The site on this Enterobacterales integrase poses a mixed chemical problem: a binder must accommodate long, positively charged side chains, small polar groups and a methionine, spread over loops and strands. All structures and binding changes described here are computed predictions, not laboratory measurements.

Target sequence: MKLSQLEAGMTVWSLSRSKMGNTTIKTVTLHSVVIQEVHDNHVIARWNGNAPRRFGETAISGWKKDKPILIRDRSGSARLATREEKAQILKTE

Starting antibody Fv: VH: QVQLQQSGAELARPGASVKLSCKATGYTFTDYGMQWVKQRPGQGMEWIGAIDPFNGNARYTQKFKGKATLTADKSSSTAFMQLRSLASEDSAVYYCARTLLGSPYAGMDYWGQGTTLTVSS VL: QAVVTQESALTTSPGETVTLTCRSSTGAITDGDYLNWVQEKPDHLFTGLIGGTSYRLPGVPARFSGSLIGDKAALTITGAQTEDEAIYFCALEIGNRWVFGGGTKLTVL

Co-folded model of the target and the binder:
């Protein structure tokens, strides 16, 4: 997202890839980010419910407006859903 | 009848290692994930990690990386957790729990009876 | 760090309806969240009750139901029975990890 799209009280989503096992395979991980204050070049936000801290435009650029839909294996390791997979999951709405 | 049978109680010294087992019966072992959970009095329930027994892919919470190693043996339908460099804080009851498949219904449906680990100096 | 909060204890009587709640420190619980209600009976007997918001797992008595109430997840026991005296945990997947609540001790008198 861009800084200009953020407002206090908004919830956005931090997406990262990390190694959660002893393998070379990375998993997609989501954390909620609740915006508290919007400033000229940064925000103050609670990342994953933690104490408020400063985030700059580089961090903000990686945030998603809507919670991404994930596909998981049996361990819970995750990837982003494809457009087709999203459509199948959302068709009940 | 789905059943998860865990290995018996363990007594260990600080610095030792232990390997806990969880034998699955009553379902196709490789069709479901296996979770591991730690319970200590006053500390509540802690999720350790999970393994996909089909491909052996395991993931861990940060606290347990380097502490725990999850493996699965398809031929015996048994999941294992090895804990190394044991310390007093590793004294707990450890559970295995099967992961229910299906995107909106993922969760722990069947649980083992727990294995008590006591680490004493 | 994410915290999942439950009532520490509730008391009910046989035949009454009781509702247990589960709250996340990271925001509202929604239908898109992986959520699990689990029962612990004496001697470490754990049984899954509800997967996701409302899916009653196979073999679970029909008196157990799951729902969302505002920002919280809820477990409702309609017509509580004496054998329902137990500790009830909610678990929520946050940041690709399961986070357990502290558990609610339900007493049925």
């Amino acid at each position: 997202m861009k800084l200009s799209q953020l407002e206090a009280g908004m919830t956005v989503w931090s997406l990262s890839r990390s190694k959660m096992g002893n393998t070379t395979i990375k998993t997609v991980t989501l954390h909620s980010v609740v915006i508290q204050e919007v400033h000229d070049n940064h925000v103050i936000a609670r990342w994953n419910g933690n104490a408020p801290r400063r985030f700059g435009e580089t961090a903000i650029s990686g945030w998603k407006k809507d919670k991404p839909i994930l596909i998981r294996d049996r361990s819970g390791s995750a990837r982003l859903a494809t457009r087709e997979e999203k459509a199948q999951i959302l068709k009940t709405e | 009848q789905v059943q998860l049978q865990q290995s018996g109680a363990e007594l260990a010294r600080p610095g030792a290692s232990v390997k806990l087992s969880c034998k699955a019966t009553g379902y196709t072992f490789t069709d479901y994930g296996m979770q591991w959970v730690k319970q200590r009095p006053g500390q509540g329930m802690e999720w350790i990690g999970a393994i996909d027994p089909f491909n052996g892919n395991a993931r861990y919470t940060q606290k347990f990386k380097g502490k725990a190693t999850l493996t699965a043996d398809k031929s015996s339908s048994t999941a294992f957790m090895q804990l190394r460099s044991l310390a007093s804080e590793d004294s707990a009851v450890y559970y295995c729990a099967r992961t229910l498949l299906g995107s909106p219904y993922a969760g722990m449906d069947y649980w083992g009876q727990g294995t008590t680990l006591t680490v004493s100096s | 760090q994410a915290v999942v909060t439950q009532e520490s204890a509730l008391t009910t009587s046989p035949g009454e309806t009781v509702t247990l709640t589960c709250r996340s420190s990271t925001g509202a619980i929604t239908d898109g969240d992986y959520l699990n209600w689990v029962q612990e009976k004496p001697d470490h007997l754990f049984t899954g009750l509800i997967g996701g918001t409302s899916y009653r797992l196979p073999g679970v008595p029909a008196r157990f139901s799951g729902s969302l109430i505002g920002d919280k997840a809820a477990l409702t026991i309609t017509g509580a029975q004496t054998e329902d005296e137990a500790i009830y945990f909610c678990a929520l997947e946050i940041g690709n990890r399961w986070v357990f609540g502290g558990g609610t001790k339900l007493t049925v008198l």

Numbering is sequential along each chain, not by an antibody scheme. Initially, heavy-chain Asp52 forms a salt bridge with target Arg74, while light-chain Asp33 and Glu93 pair with target Lys67 and Arg72, respectively. This design is the first running best, and swaps carry forward only when a variant improves on the running best.

Heavy-chain T99S with light-chain G32D is predicted to impair binding. Heavy-chain Thr99 only grazes target Arg74, as light-chain Gly32 does target Lys67. An aspartate near lysine might seem attractive, but the variant cannot be placed reliably on the target, and the faint original contacts do not explain the decline.

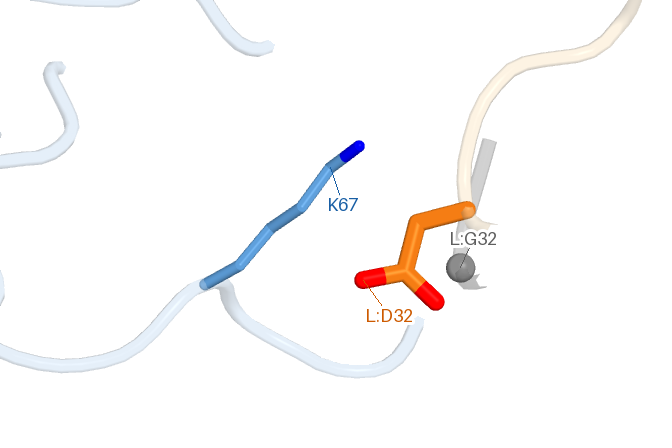
Light-chain G32D beside target Lys67, with the old side chain gray, the new one orange and target residues blue. Dashes in these pictures mark polar contacts in a single prediction; only those that persist from model to model count as bonds in the text.

With light-chain G95M, computed binding goes down. This CDR-L3 glycine lies at the edge of contact with target Thr29, Leu30 and His31. The variant's pose is uncertain, but methionine may need more room than is available or restrict a backbone shape that glycine allows.

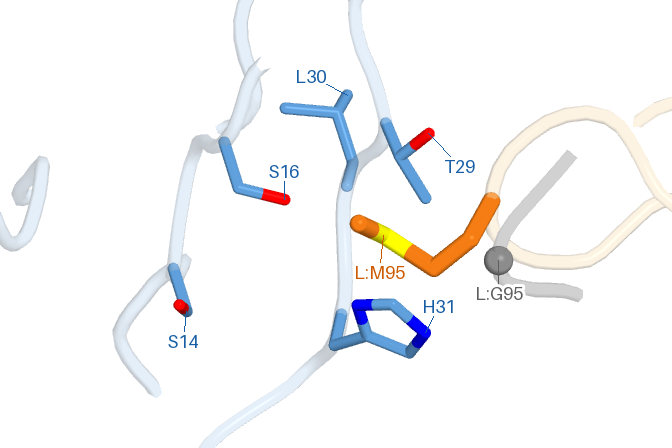
Light-chain G95M overlaid on the earlier pose, near target Thr29, Leu30 and His31.

The variant combining light-chain I94L and N96S is expected to be a weaker binder. Ile94 only brushes target Asn48, whereas Asn96 hydrogen-bonds to target Thr27 and Arg72 and rests against Thr29. The shorter serine may not span these partners, although no dependable pose emerges and the swaps are not separated.

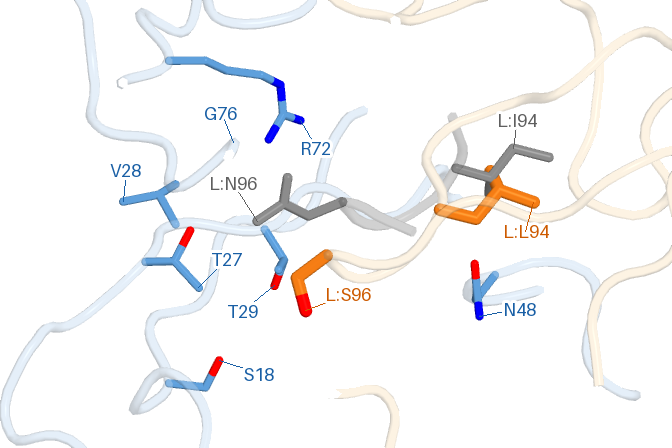
Light-chain I94L and N96S with target Thr27, Thr29, Asn48 and Arg72.

Heavy-chain P104I is predicted to improve binding and joins the running best. The CDR-H3 proline makes no consistent target contact, while isoleucine packs against the target's Glu93. Heavy-chain Leu101 also gains contact with target Arg72. The branched side chain may offer more packing surface, and removing proline may let the loop settle differently.

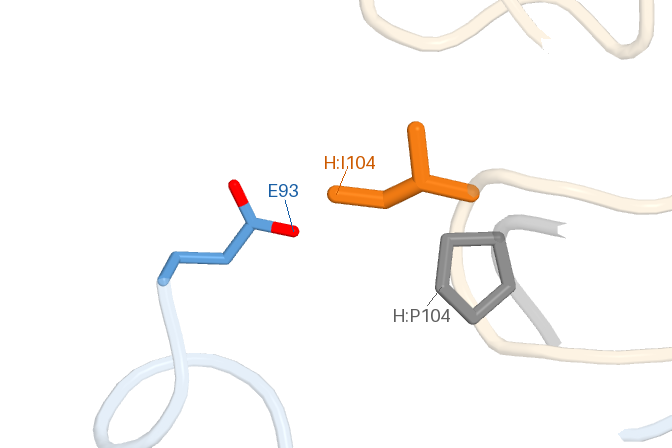
Heavy-chain P104I with target Glu93.

The modelled interface deteriorates with heavy-chain D52Y and light-chain T26H. Heavy-chain Asp52 lies against target Arg74 and Ser75, near the like-charged Asp73. Tyrosine would relieve that repulsion but forfeit the salt bridge to Arg74. Light-chain Thr26 touches target Asn48 and makes a backbone hydrogen bond to Ser32, which a bulkier histidine could disturb. Without a reliable pose, either explanation remains possible.

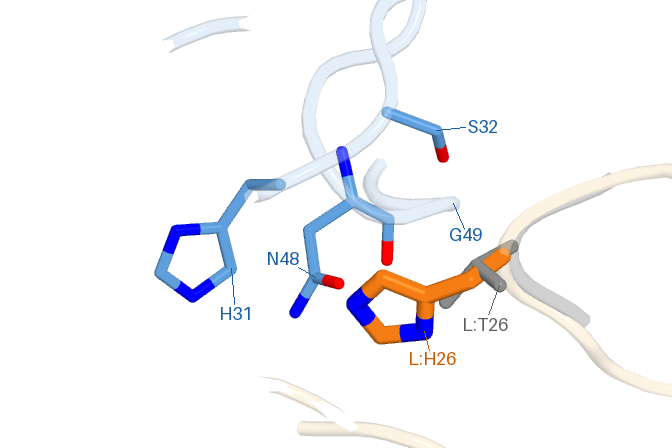
Light-chain T26H overlaid on the earlier pose, near target Ser32 and Asn48.

Heavy-chain D52E and L101V make the design far less likely to bind, by the model. Glutamate keeps the charge that pairs with target Arg74 but carries it farther out, while valine shortens the side chain resting on target Arg72. The new contacts are unresolved, but the result suggests that reach matters at one or both positions.

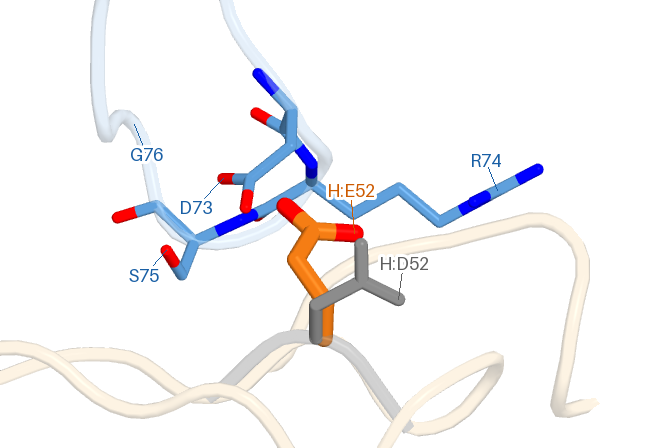
Heavy-chain D52E overlaid on the earlier pose, near target Asp73, Arg74 and Ser75.

Computed binding goes down sharply with heavy-chain I51W. Ile51 has only marginal contact with target Arg74 and Ser75, and the variant has no well-defined placement. The effect may be indirect: a large indole could distort CDR-H2 and displace neighbouring heavy-chain Ala50 and Asp52, both of which contact the target.

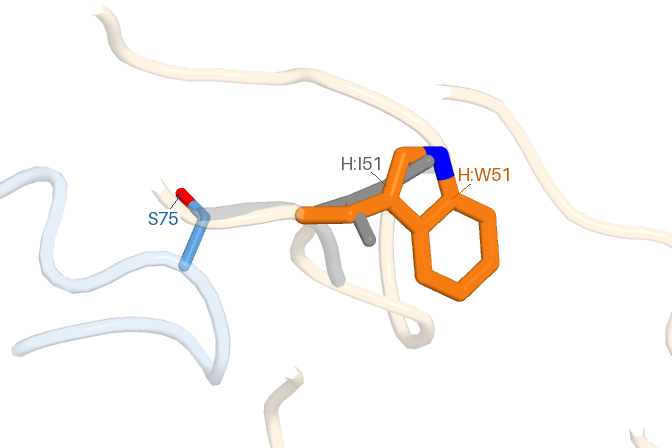
Heavy-chain I51W overlaid on the earlier pose, near target Ser75.

With heavy-chain R59N and light-chain G32Q, the modelled interface improves, and both swaps carry forward. Heavy-chain Arg59 lies across target Met20 and Ser75 through Ser77, hydrogen-bonding to the Ser75 backbone. Asparagine keeps that bond and adds others to the target's Gly21 backbone, Ser75 and Ser77. Its compact amide, both donor and acceptor, appears well suited to these small polar partners.

Light-chain Gln32 retains the backbone hydrogen bond that glycine makes to target Lys67 in the preceding running best. Elsewhere, heavy-chain Asp52 is no longer close to target Asp73, and heavy-chain Leu101 loses contact with target Arg72. This variant alone cannot apportion the gain.

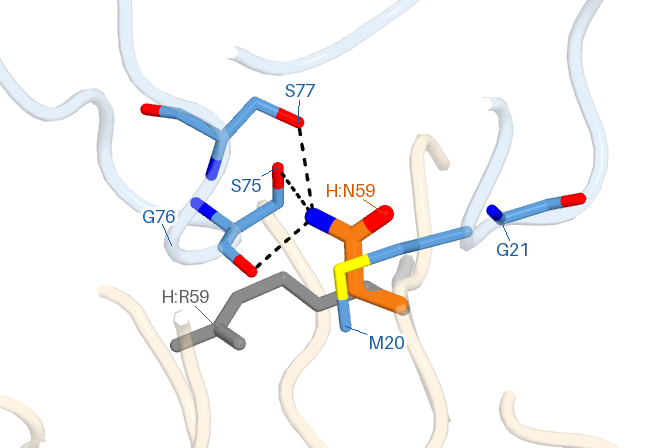
Heavy-chain R59N with target Met20, Gly21, Ser75 and Ser77.

A variant carrying heavy-chain I104P and light-chain D33N is expected to be a much weaker binder. Neutralizing light-chain Asp33 removes the charge behind its salt bridge with target Lys67. Heavy-chain Ile104 has no stable target contact at this stage, but restoring proline could constrain its loop. Both may contribute, and no trustworthy pose distinguishes them.

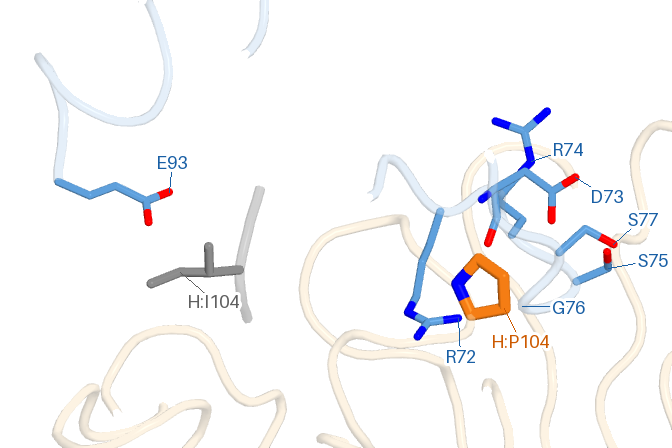
Heavy-chain I104P overlaid on the earlier pose, with target Arg72 through Ser77 and Glu93.

Heavy-chain T30E with light-chain N96A is predicted to impair binding severely. Light-chain Asn96 now touches target Met20 and hydrogen-bonds to Thr27, Thr29, Arg72 and the Val28 backbone, a network that alanine's methyl group cannot reproduce. Heavy-chain Thr30 bonds to target Arg74 through its backbone, which glutamate could in principle preserve. Loss of the amide is thus a plausible cause, though it is not isolated and the pose is uncertain.

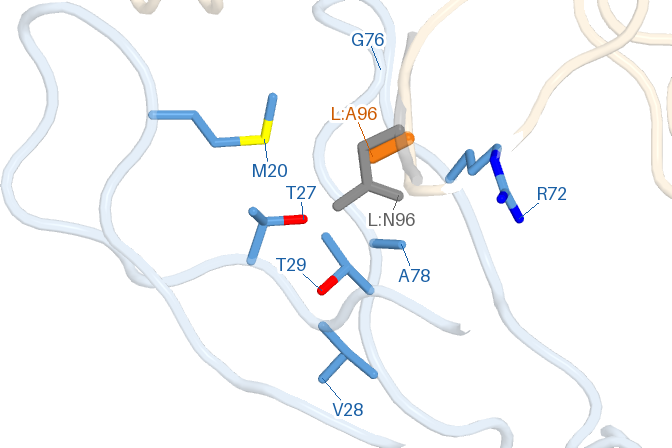
Light-chain N96A with target Met20, Thr27, Val28, Thr29 and Arg72.

Computed binding goes up with heavy-chain F54E and G107A, and both enter the running best. Phe54 by now only skims target Arg74, whereas glutamate forms a salt bridge with it, alongside heavy-chain Asp52. Position 107 makes no consistent target contact before or after. Heavy-chain Trp47 gains packing against target Met20, and heavy-chain Leu101 against target Arg72 and Asp73, while light-chain Asn96 loses its hydrogen bond to Arg72. The new charge pair is the simplest explanation, but alanine could also help shape CDR-H3.

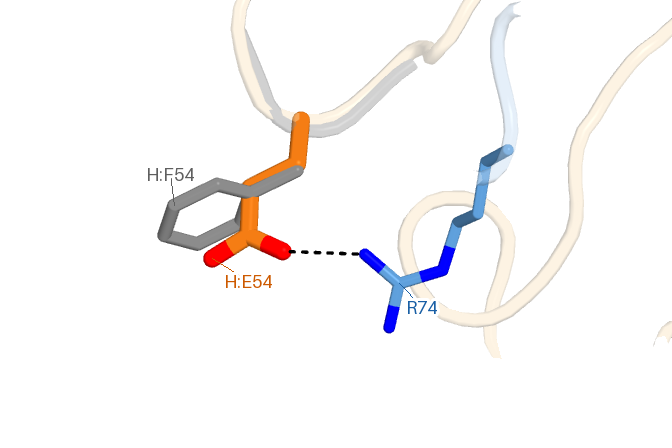
Heavy-chain F54E with target Arg74.

Heavy-chain Y32F leaves computed binding essentially unchanged and is not retained. Either ring makes only glancing contact with target Arg74, suggesting that the tyrosine hydroxyl contributes little.

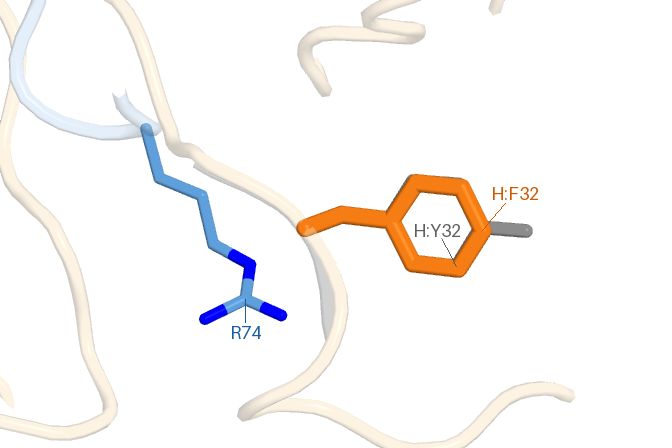
Heavy-chain Y32F with target Arg74.

The modelled interface deteriorates markedly with heavy-chain Y32N and T99E. Asn32 still just reaches target Arg74, and Glu99 forms a salt bridge with target Arg72 where threonine has no regular partner. However, heavy-chain Trp47 and light-chain Asn96 lose contact with target Met20, as does heavy-chain Tyr60 with target Gly21. Removing the ring or introducing the charge may shift the binder enough to outweigh the added bridge.

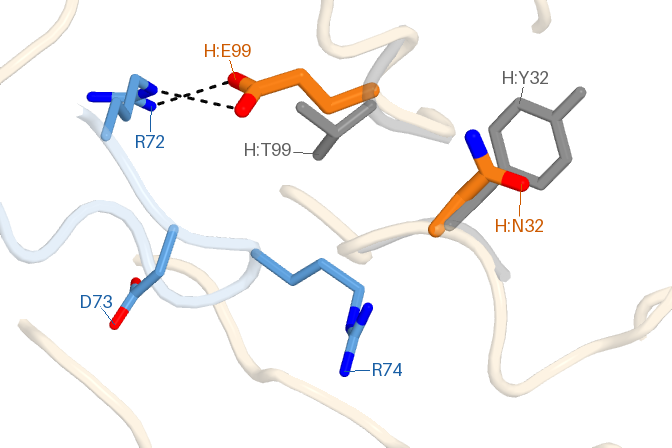
Heavy-chain Y32N and T99E with target Arg72, Asp73 and Arg74.

The reverse swap, heavy-chain N59R, gives a design less likely to bind, by the model. Arginine keeps the bond to the target Ser75 backbone but trades asparagine's other hydrogen bonds for packing along Ser75 through Ser77. Contacts around target Met20 and Gly21 are lost, and heavy-chain Asp52 again approaches target Asp73. This isolated swap supports a contribution from Asn59 to the earlier paired gain.

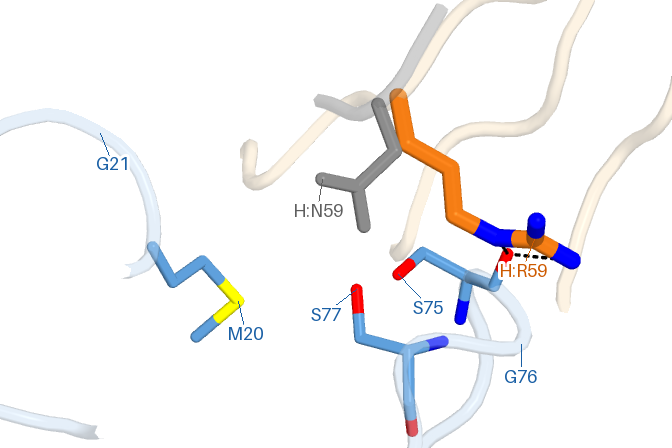
Heavy-chain N59R with target Met20, Gly21, Ser75 and Ser77.

With light-chain Y34W, predicted binding stays about the same, so the running best stands. Tryptophan lies against target Arg72 as tyrosine does, although heavy-chain Leu101 and light-chain Glu93 lose their packing on that arginine. The larger ring may compensate for those contacts.

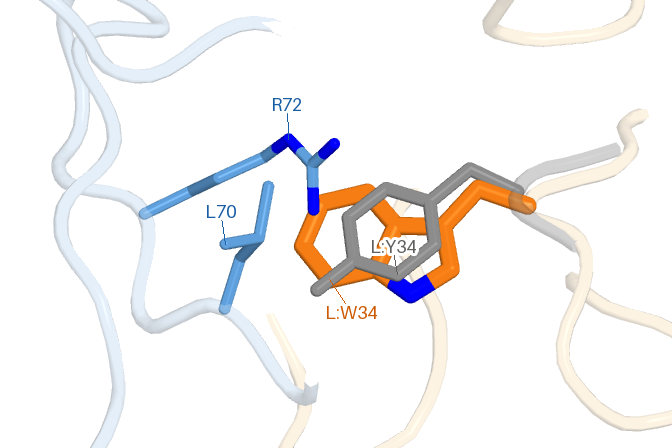
Light-chain Y34W with target Leu70 and Arg72.

The overall best design carries heavy-chain F54E, R59N, P104I and G107A, together with light-chain G32Q. It is expected to be a much stronger binder than the starting design, with moderate confidence in its modelled interface.

Final sequence: VH: QVQLQQSGAELARPGASVKLSCKATGYTFTDYGMQWVKQRPGQGMEWIGAIDPENGNANYTQKFKGKATLTADKSSSTAFMQLRSLASEDSAVYYCARTLLGSIYAAMDYWGQGTTLTVSS VL: QAVVTQESALTTSPGETVTLTCRSSTGAITDQDYLNWVQEKPDHLFTGLIGGTSYRLPGVPARFSGSLIGDKAALTITGAQTEDEAIYFCALEIGNRWVFGGGTKLTVL

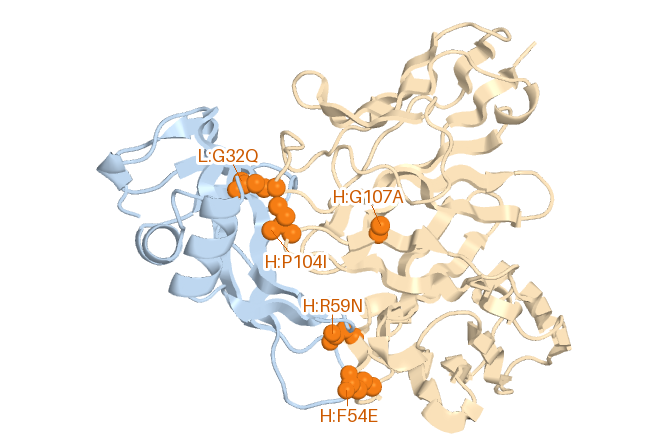
The final complex, with the target pale blue, the binder pale orange and side chains that differ from the start as orange spheres.

The predictions favor well-placed acids facing the target's basic residues: heavy-chain Asp52 and Glu54 at Arg74, light-chain Glu93 at Arg72, and light-chain Asp33 at Lys67. They favor compact amides among its polar groups, with heavy-chain Asn59 linking target Gly21, Ser75 and Ser77, and light-chain Asn96 engaging target Thr27 and Val28. Packing comes from heavy-chain Trp47 and Tyr60 around target Met20 and Gly21, and from heavy-chain Leu101 and an aromatic ring at light-chain position 34 against target Arg72. Isoleucine is preferred to proline at heavy-chain position 104, although its direct contact does not persist.

The predictions disfavor tryptophan at heavy-chain position 51, arginine at heavy-chain position 59 and methionine at light-chain position 95. Paired swaps also caution against altering heavy-chain Asp52, neutralizing light-chain Asp33, shortening light-chain Asn96, or gaining a salt bridge at the expense of packing around target Met20.